Scientist: This site on the TusA family sulfurtransferase from Maribrevibacterium harenarium mixes charged side chains with leucines, a tyrosine and exposed backbone. How does an antibody Fv cover the greasy parts while satisfying polar groups that would otherwise face water?

The target is: MVMLQTELEYDLLVDAREDRCPMPLLKAKLALAKCQPGQIICLMATDEGSLQDVPRYLDMVSHRLLEQAMVEDCCYFLIEKGVA

The starting binder is: VH: DVQLQESGPSLVKPSQTLSLTCSVTGDSVSSKGRSWIRKFPGNRLEYMGYVFKSGRTKYNPSLKSRISITRDTSKNQYYLDLNSVTTEDTATYYCANRRPQYWGQGTLVTVSA VL: DIVLTQSPATLSVTPGNSVSLSCRASQSVSDAVHWYQQKSHESPRLLIKAASTRDSGIPSRFSGSGSGTDFTLSINSVETEDFGMYFCQQYYMVPLTFGGGTKLEIK

Folding the sequences together gives this model.
């Protein structure tokens, strides 16, 4: 469980564990806007609404969800910046 | 038990390439991110770079294009190459896991004419 | 790059007393800070993960606290085997960086 978090491949951690919808997704969007293509963020979120919203948003944009994992009550999303 | 062990020369001349090997036992070299870290005289630690499980690498910008980290899964080893060394590269070099720390014993490399 | 500033550089303490070591980040790093101990002629040893979680086998006299930019390692009732260097490290963003260290020495 703790090993999964520490072994995830990312360039930047985005901590939204204490946020409610829509803030986790907004934080992810802001972080991705600052990334270069190919960079990876790791979004940490606990809000149940966000667990649905993040994958749904990524289906509509050029960014890629590389991995999603649940550790305890925290979901980790590895998101690769796609659009230059 | 997981063990990391550094090996390589203890003395390298300026302008040469410093090449070190980390041998991994008790775990697959590709099962985790792997890093190189060095400690300068005066106790300053510098994270040199790492190779992700996927094989993708990230290097400290301070080392620019001088550094290369590679791995060989068949030998269960990973490697550090640092080009064009100067006396300022004198340090104790450690191999380590990327985020939870299992550190090798460390090897002192002196760069001297 | 995220700079971690540790203070004091050297801390002299009599065994049995308690101490606190400070680590300050140049920007928020959430709780993504590890603490390490390095004794003479040894490899660094992980003490505290994620700002506050002791690694397996670490004595309960070690504790960590903090989030954001200010982090503290506390050692309650320092023992003679505790003397050495202490480093914080952030893993919030690449490149990963270490603090400059605090040397804990006998008074």
């Amino acid at each position: 469980m703790v090993m999964l978090q520490t072994e995830l491949e990312y360039d930047l951690l985005v901590d939204a564990r204490e946020d409610r919808c829509p803030m986790p997704l907004l934080k992810a969007k802001l972080a991705l806007a600052k990334c270069q293509p190919g960079q990876i963020i790791c979004l940490m979120a606990t809000d149940e609404g966000s667990l649905q919203d993040v994958p749904r948003y990524l289906d509509m944009v050029s960014h890629r969800l590389l991995e999603q994992a649940m550790v305890e009550d925290c979901c980790y999303f590895l998101i690769e910046k796609g659009v230059a | 038990d997981v063990q990391l062990q550094e090996s390589g020369p203890s003395l390298v001349k300026p302008s040469q390439t410093l090449s070190l090997t980390c041998s991994v036992t008790g775990d697959s070299v590709s099962s985790k991110g792997r890093s190189w870290i060095r400690k300068f005289p005066g106790n300053r630690l510098e994270y040199m770079g790492y190779v992700f499980k996927s094989g993708r690498t990230k290097y400290n910008p301070s080392l620019k294009s001088r550094i290369s980290i590679t791995r060989d899964t068949s030998k269960n080893q990973y490697y550090l190459d640092l080009n064009s060394v100067t006396t300022e590269d004198t340090a104790t070099y450690y191999c380590a896991n990327r985020r939870p720390q299992y550190w090798g014993q460390g090897t002192l490399v002196t760069v001297s004419a | 790059d995220i700079v971690l500033t540790q203070s004091p550089a050297t801390l002299s303490v009599t065994p049995g007393n308690s101490v606190s070591l400070s680590c300050r980040a140049s920007q928020s790093v959430s709780d993504a800070v590890h603490w390490y101990q390095q004794k003479s002629h040894e490899s660094p040893r992980l003490l505290i993960k994620a700002a506050s979680t002791r690694d397996s086998g670490i004595p309960s006299r070690f504790s960590g606290s903090g989030s954001g930019t200010d982090f503290t390692l506390s050692i309650n009732s320092v023992e003679t085997e505790d003397f050495g260097m202490y480093f914080c490290q952030q893993y919030y963003m690449v490149p990963l960086t270490f603090g400059g260290g605090t040397k804990l020495e006998i008074k």

Colleague: Every structure and outcome here is computed, with no binding measured. Numbering runs sequentially along each chain. Binder residues carry VH or VL, and all others belong to the target.

Scientist: Take VL S30Q, in CDR-L1. The serine hydrogen-bonds to D15 and R17 and rests against D15. Does the binder become less sticky?

Colleague: Yes, it is predicted to be far less sticky. The variant has no reliable placement on the target, so its contacts are uncertain. Glutamine may be too long for the space serine occupies.

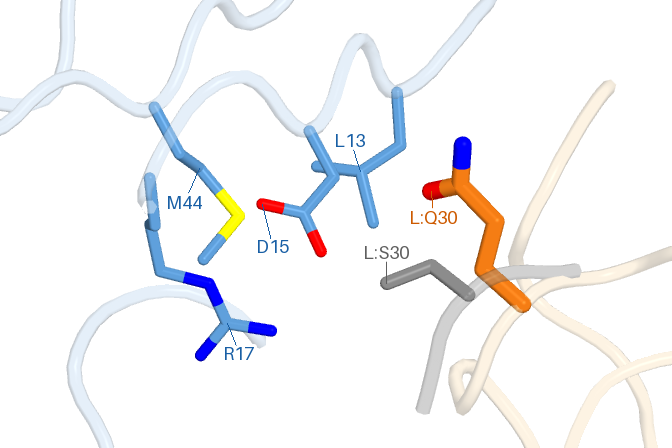
VL S30Q near target L13, D15, R17 and M44, with the old side chain gray, the new one orange and target residues blue. In every panel, a dashed line is a polar contact in that particular model; the text counts only contacts that most of the models share.

Scientist: In CDR-L3, VL Y92 lies against L12 and L13 and hydrogen-bonds to the L13 backbone. Does VL Y92D enhance binding?

Colleague: No, it reduces predicted binding. Aspartate keeps only the backbone pairing with L13. VL S30 loses its hydrogen bonds, VH F52 leaves Y10, and VL D31 sits near the like-charged D15. A small acid probably covers this hydrophobic stretch of strand poorly.

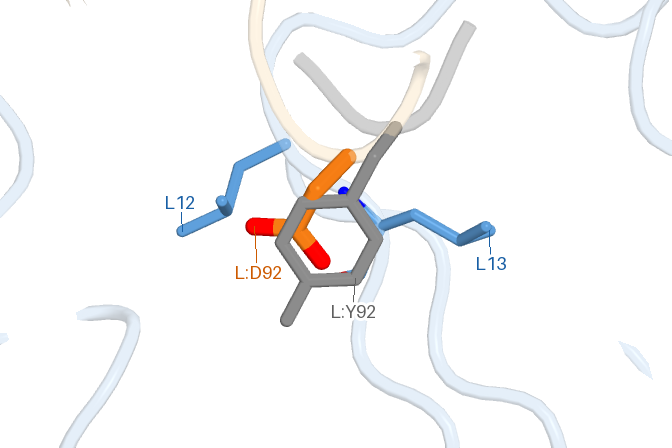
VL Y92D with target L12 and L13.

Scientist: VL S30R replaces the serine bonded to D15 and R17 with arginine. What would you expect that to do to binding?

Colleague: Probably weaken it greatly. No dependable bound arrangement emerges. Arginine could in principle pair with D15, but its bulk, and perhaps repulsion from R17, seem to outweigh that.

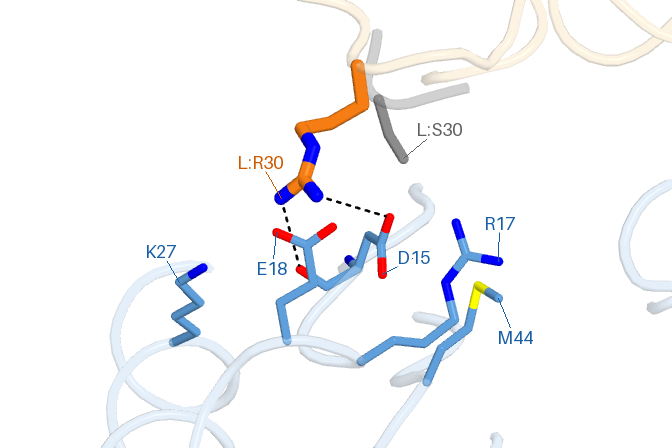
VL S30R with target D15, R17, E18, K27 and M44.

Scientist: VH P100, in CDR-H3, makes no consistent contact with the target. Is binding diminished in the VH P100L variant?

Colleague: No, modelled binding is about the same. Leucine finds no lasting contact either, which may explain why. VH K32 comes away from E7 at no evident cost, and the edit is not kept.

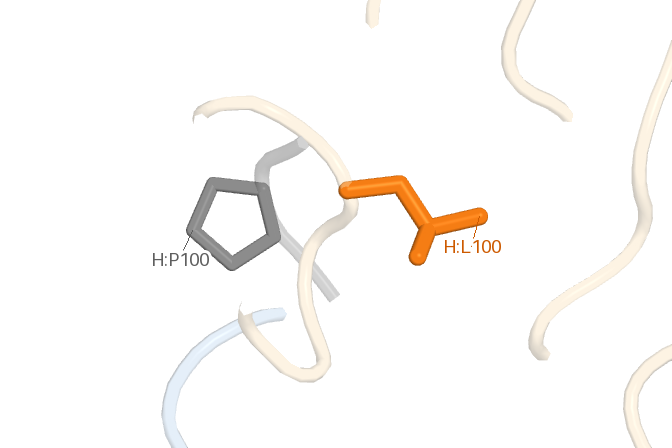
VH P100L, with the old binder laid onto the new pose and no target residue close enough to draw.

Scientist: VL D31, in CDR-L1, forms a salt bridge with R17. Does VL D31Q disrupt association?

Colleague: No, predicted association is essentially unaffected. Glutamine hydrogen-bonds to R17, so a neutral partner may suffice. VH R56 gains a salt bridge with E9, while VH K53 and VH S54 lose backbone hydrogen bonds to E9 and VH F52 leaves Y10. The parent sequence stays.

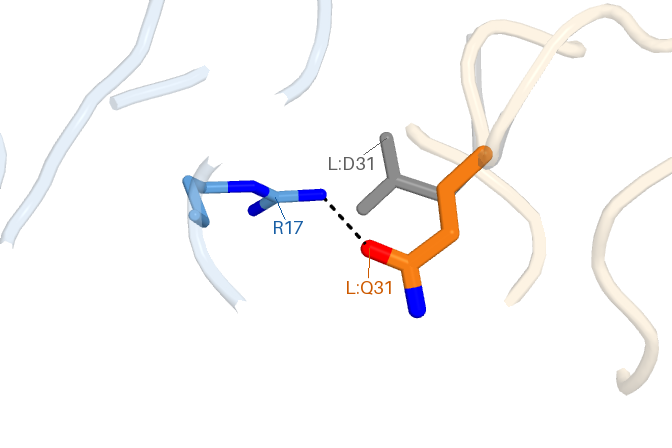
VL D31Q with target R17.

Scientist: VL S30L puts a hydrophobic side chain where serine bonds to D15 and R17. Does this variant outperform the parent sequence?

Colleague: No, it is predicted to underperform badly, and its position on the target is unresolved. Leucine adds bulk and lacks a hydroxyl, which probably suits these charged neighbours poorly.

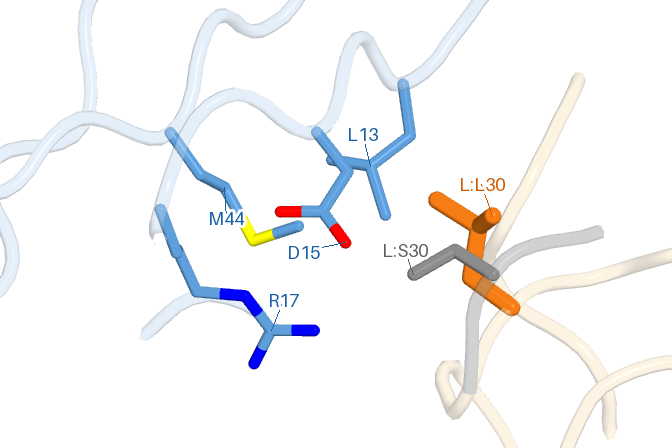
VL S30L with target L13, D15, R17 and M44.

Scientist: With VL S30F, an aromatic ring replaces that same partner of D15 and R17. Does the binder become less sticky?

Colleague: Yes, far less sticky in the prediction, again without a trustworthy bound structure. Polar, charged, aliphatic and aromatic replacements all fare alike. Each is larger than serine and removes its hydroxyl, so size and hydrogen bonding could both matter.

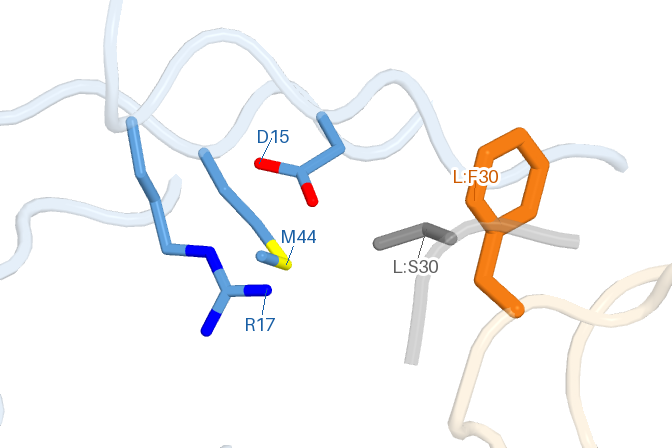
VL S30F with target D15, R17 and M44.

Scientist: VL K49 is a framework residue with no persistent target contact. Does VL K49L enhance binding?

Colleague: No, computed binding is practically unaltered. Leucine settles against V2 and VL Y91 gains a hydrogen bond to Q5, while VH K32 loses contact with E7. These changes may be minor or may cancel, and the lysine stays.

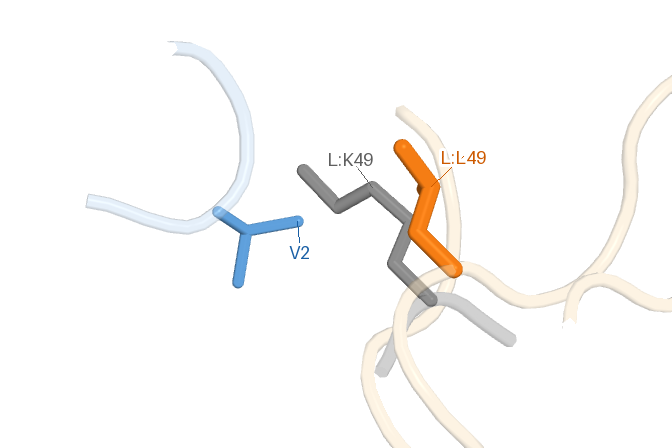
VL K49L with target V2.

Scientist: VH R99, in CDR-H3, presses against T6 and Y10 and hydrogen-bonds to the backbone and side chain of Y10. What would you expect from VH R99G?

Colleague: Much stronger predicted binding, and this variant becomes the parent sequence. Glycine only grazes T6 and E7. However, VH N97 gains a hydrogen bond to E7 and VH R56 a salt bridge with E9, while VH F52 leaves Y10. Removing a bulky side chain, or freeing the backbone, may let the neighbouring residues fit better.

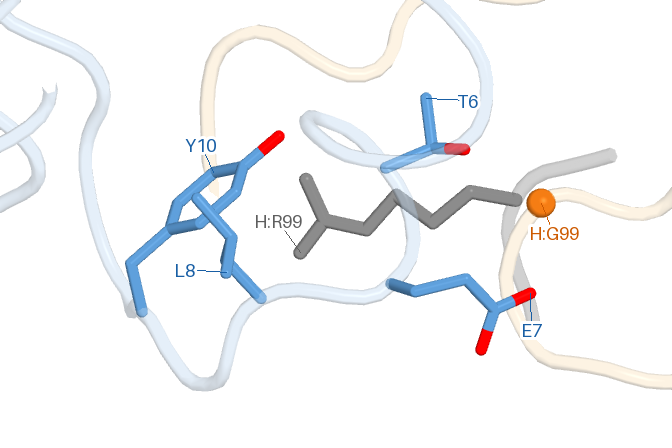
VH R99G with target T6, E7, L8 and Y10.

Scientist: VH K58, in CDR-H2, forms a salt bridge with D11. Is binding diminished in the VH K58R variant?

Colleague: No, predicted binding is enhanced, and the edit is carried forward. Arginine keeps the salt bridge, lies against D11 and hydrogen-bonds to the G38 backbone. Its broad guanidinium group probably serves both partners at once, apparently outweighing a new approach of VH R56 to the target's like-charged R64.

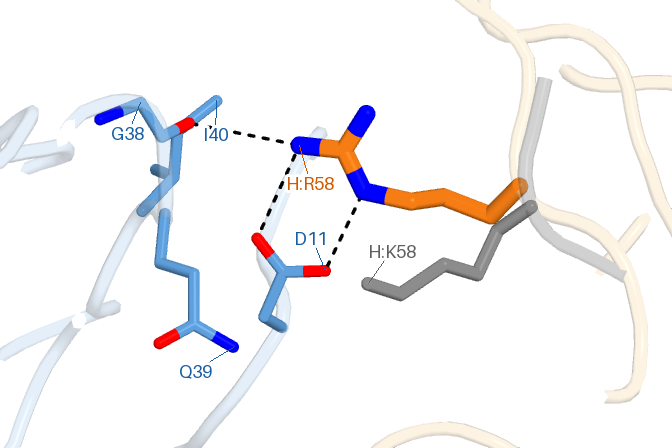
VH K58R with target D11, G38, Q39 and I40.

Scientist: VL Y92H changes the tyrosine that covers L12 and L13 and bonds to the L13 backbone. Does it disrupt association?

Colleague: No, modelled association is about the same, and tyrosine stays. Histidine keeps the L12 packing and the backbone pairing with L13, though not the other L13 contacts. VL K49 gains contact with M3 as VL Y91 leaves Q5. Set beside the aspartate result, this suggests that a ring covering L12 is useful, or that negative charge is unwelcome.

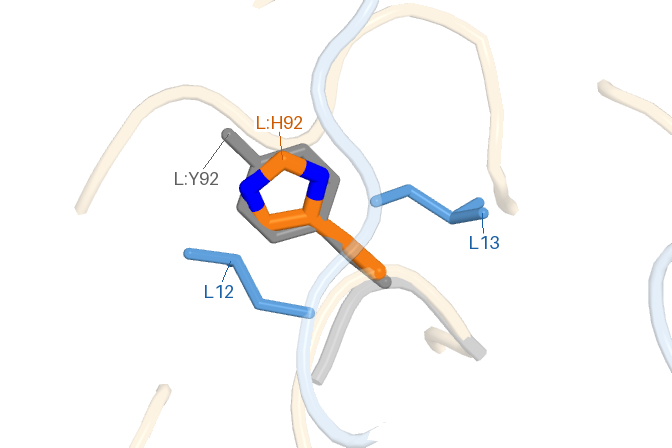
VL Y92H with target L12 and L13.

Scientist: VL L96, in CDR-L3, has no regular contact with the target. Does the VL L96F variant outperform the parent sequence?

Colleague: Yes, it is predicted to bind better, and it becomes the parent sequence. Phenylalanine reaches Y10, and VH R98 gains a hydrogen bond to the L8 backbone. VH K53 and VH S54 lose their backbone bonds to E9, and VL A50 leaves V2. The larger ring plausibly fills space beside Y10 that leucine leaves open.

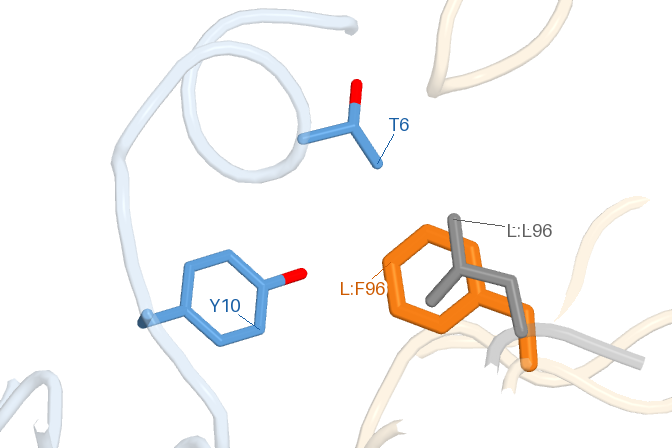
VL L96F with target T6 and Y10.

Scientist: In this parent sequence, VH K32 in CDR-H1 has no stable target contact. Does VH K32R make the binder less sticky?

Colleague: No, it is predicted to be about equally sticky, and the edit is not kept. Arginine merely brushes E7, probably too lightly to matter, and VL K49 loses contact with V2.

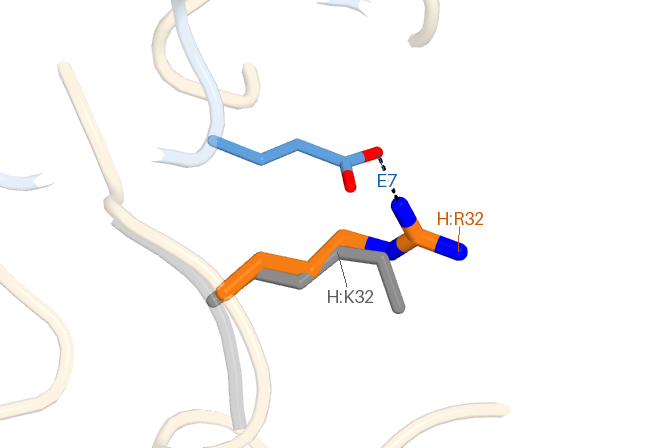
VH K32R with target E7.

Scientist: VH K53, in CDR-H2, now lacks a consistent contact too. Does VH K53R enhance binding?

Colleague: No, computed binding is essentially unaltered, so lysine stays. Arginine skims E7 and E9, while VL K49 and VL T53 come away from V2. Being near acids seems to add little without a settled salt bridge.

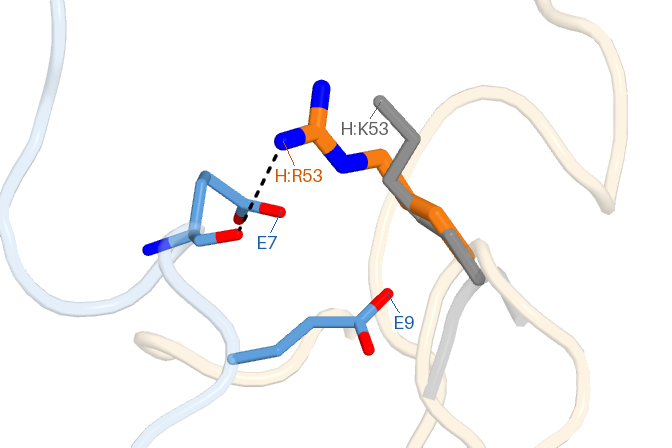
VH K53R with target E7 and E9.

Scientist: VH P100G swaps the CDR-H3 proline, still without a lasting target contact, for glycine. What would you expect that to do to binding?

Colleague: Probably nothing, and the parent sequence stays. Glycine does not engage the target either. Since leucine is also tolerated, proline's rigidity appears unimportant here.

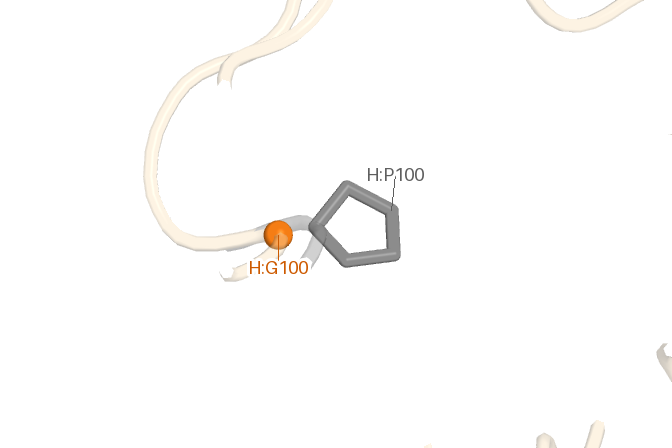
VH P100G, with no target residue close enough to draw.

Scientist: Which design comes out best overall?

Colleague: The one combining VH R99G, VH K58R and VL L96F. It is predicted to bind far better than the start, with a confidently modelled interface.

Its sequence is: VH: DVQLQESGPSLVKPSQTLSLTCSVTGDSVSSKGRSWIRKFPGNRLEYMGYVFKSGRTRYNPSLKSRISITRDTSKNQYYLDLNSVTTEDTATYYCANRGPQYWGQGTLVTVSA VL: DIVLTQSPATLSVTPGNSVSLSCRASQSVSDAVHWYQQKSHESPRLLIKAASTRDSGIPSRFSGSGSGTDFTLSINSVETEDFGMYFCQQYYMVPFTFGGGTKLEIK

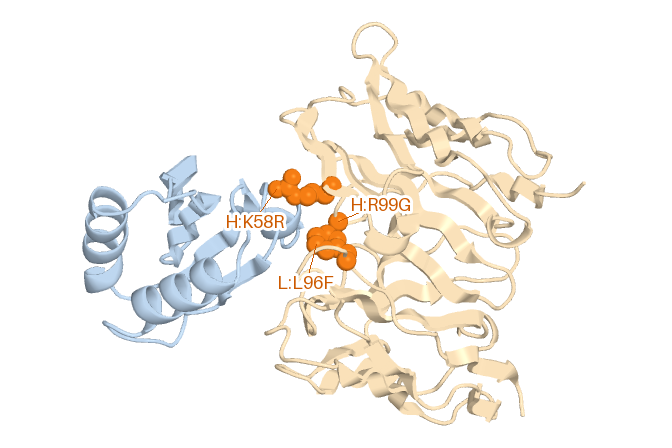
The whole final complex, with the target pale blue, the binder pale orange and side chains that differ from the start as orange spheres.

Scientist: What does this target want from a binder?

Colleague: The predictions favor backbone pairing from CDR-L3, with VL Y92 bonding to L13 and VL V94 to D11. Hydrophobic cover surrounds it: VL Y91 on Q5, T6 and L13, tyrosine or histidine at VL 92 together with VL M93 on L12, and phenylalanine at VL 96 on Y10.

They also favor well-placed positive charges, with VH R56 meeting E9, VH R58 spanning D11 and the G38 backbone, and VH R98 bonding to the backbone of T6, L8 and Y10. VL 30 does best as a small serine between D15 and R17, while VL 31 can meet R17 with aspartate or glutamine. Glycine is preferred at VH 99.

They argue against larger side chains at VL 30, aspartate at VL 92, and arginine at VH 99, however well connected that arginine looks.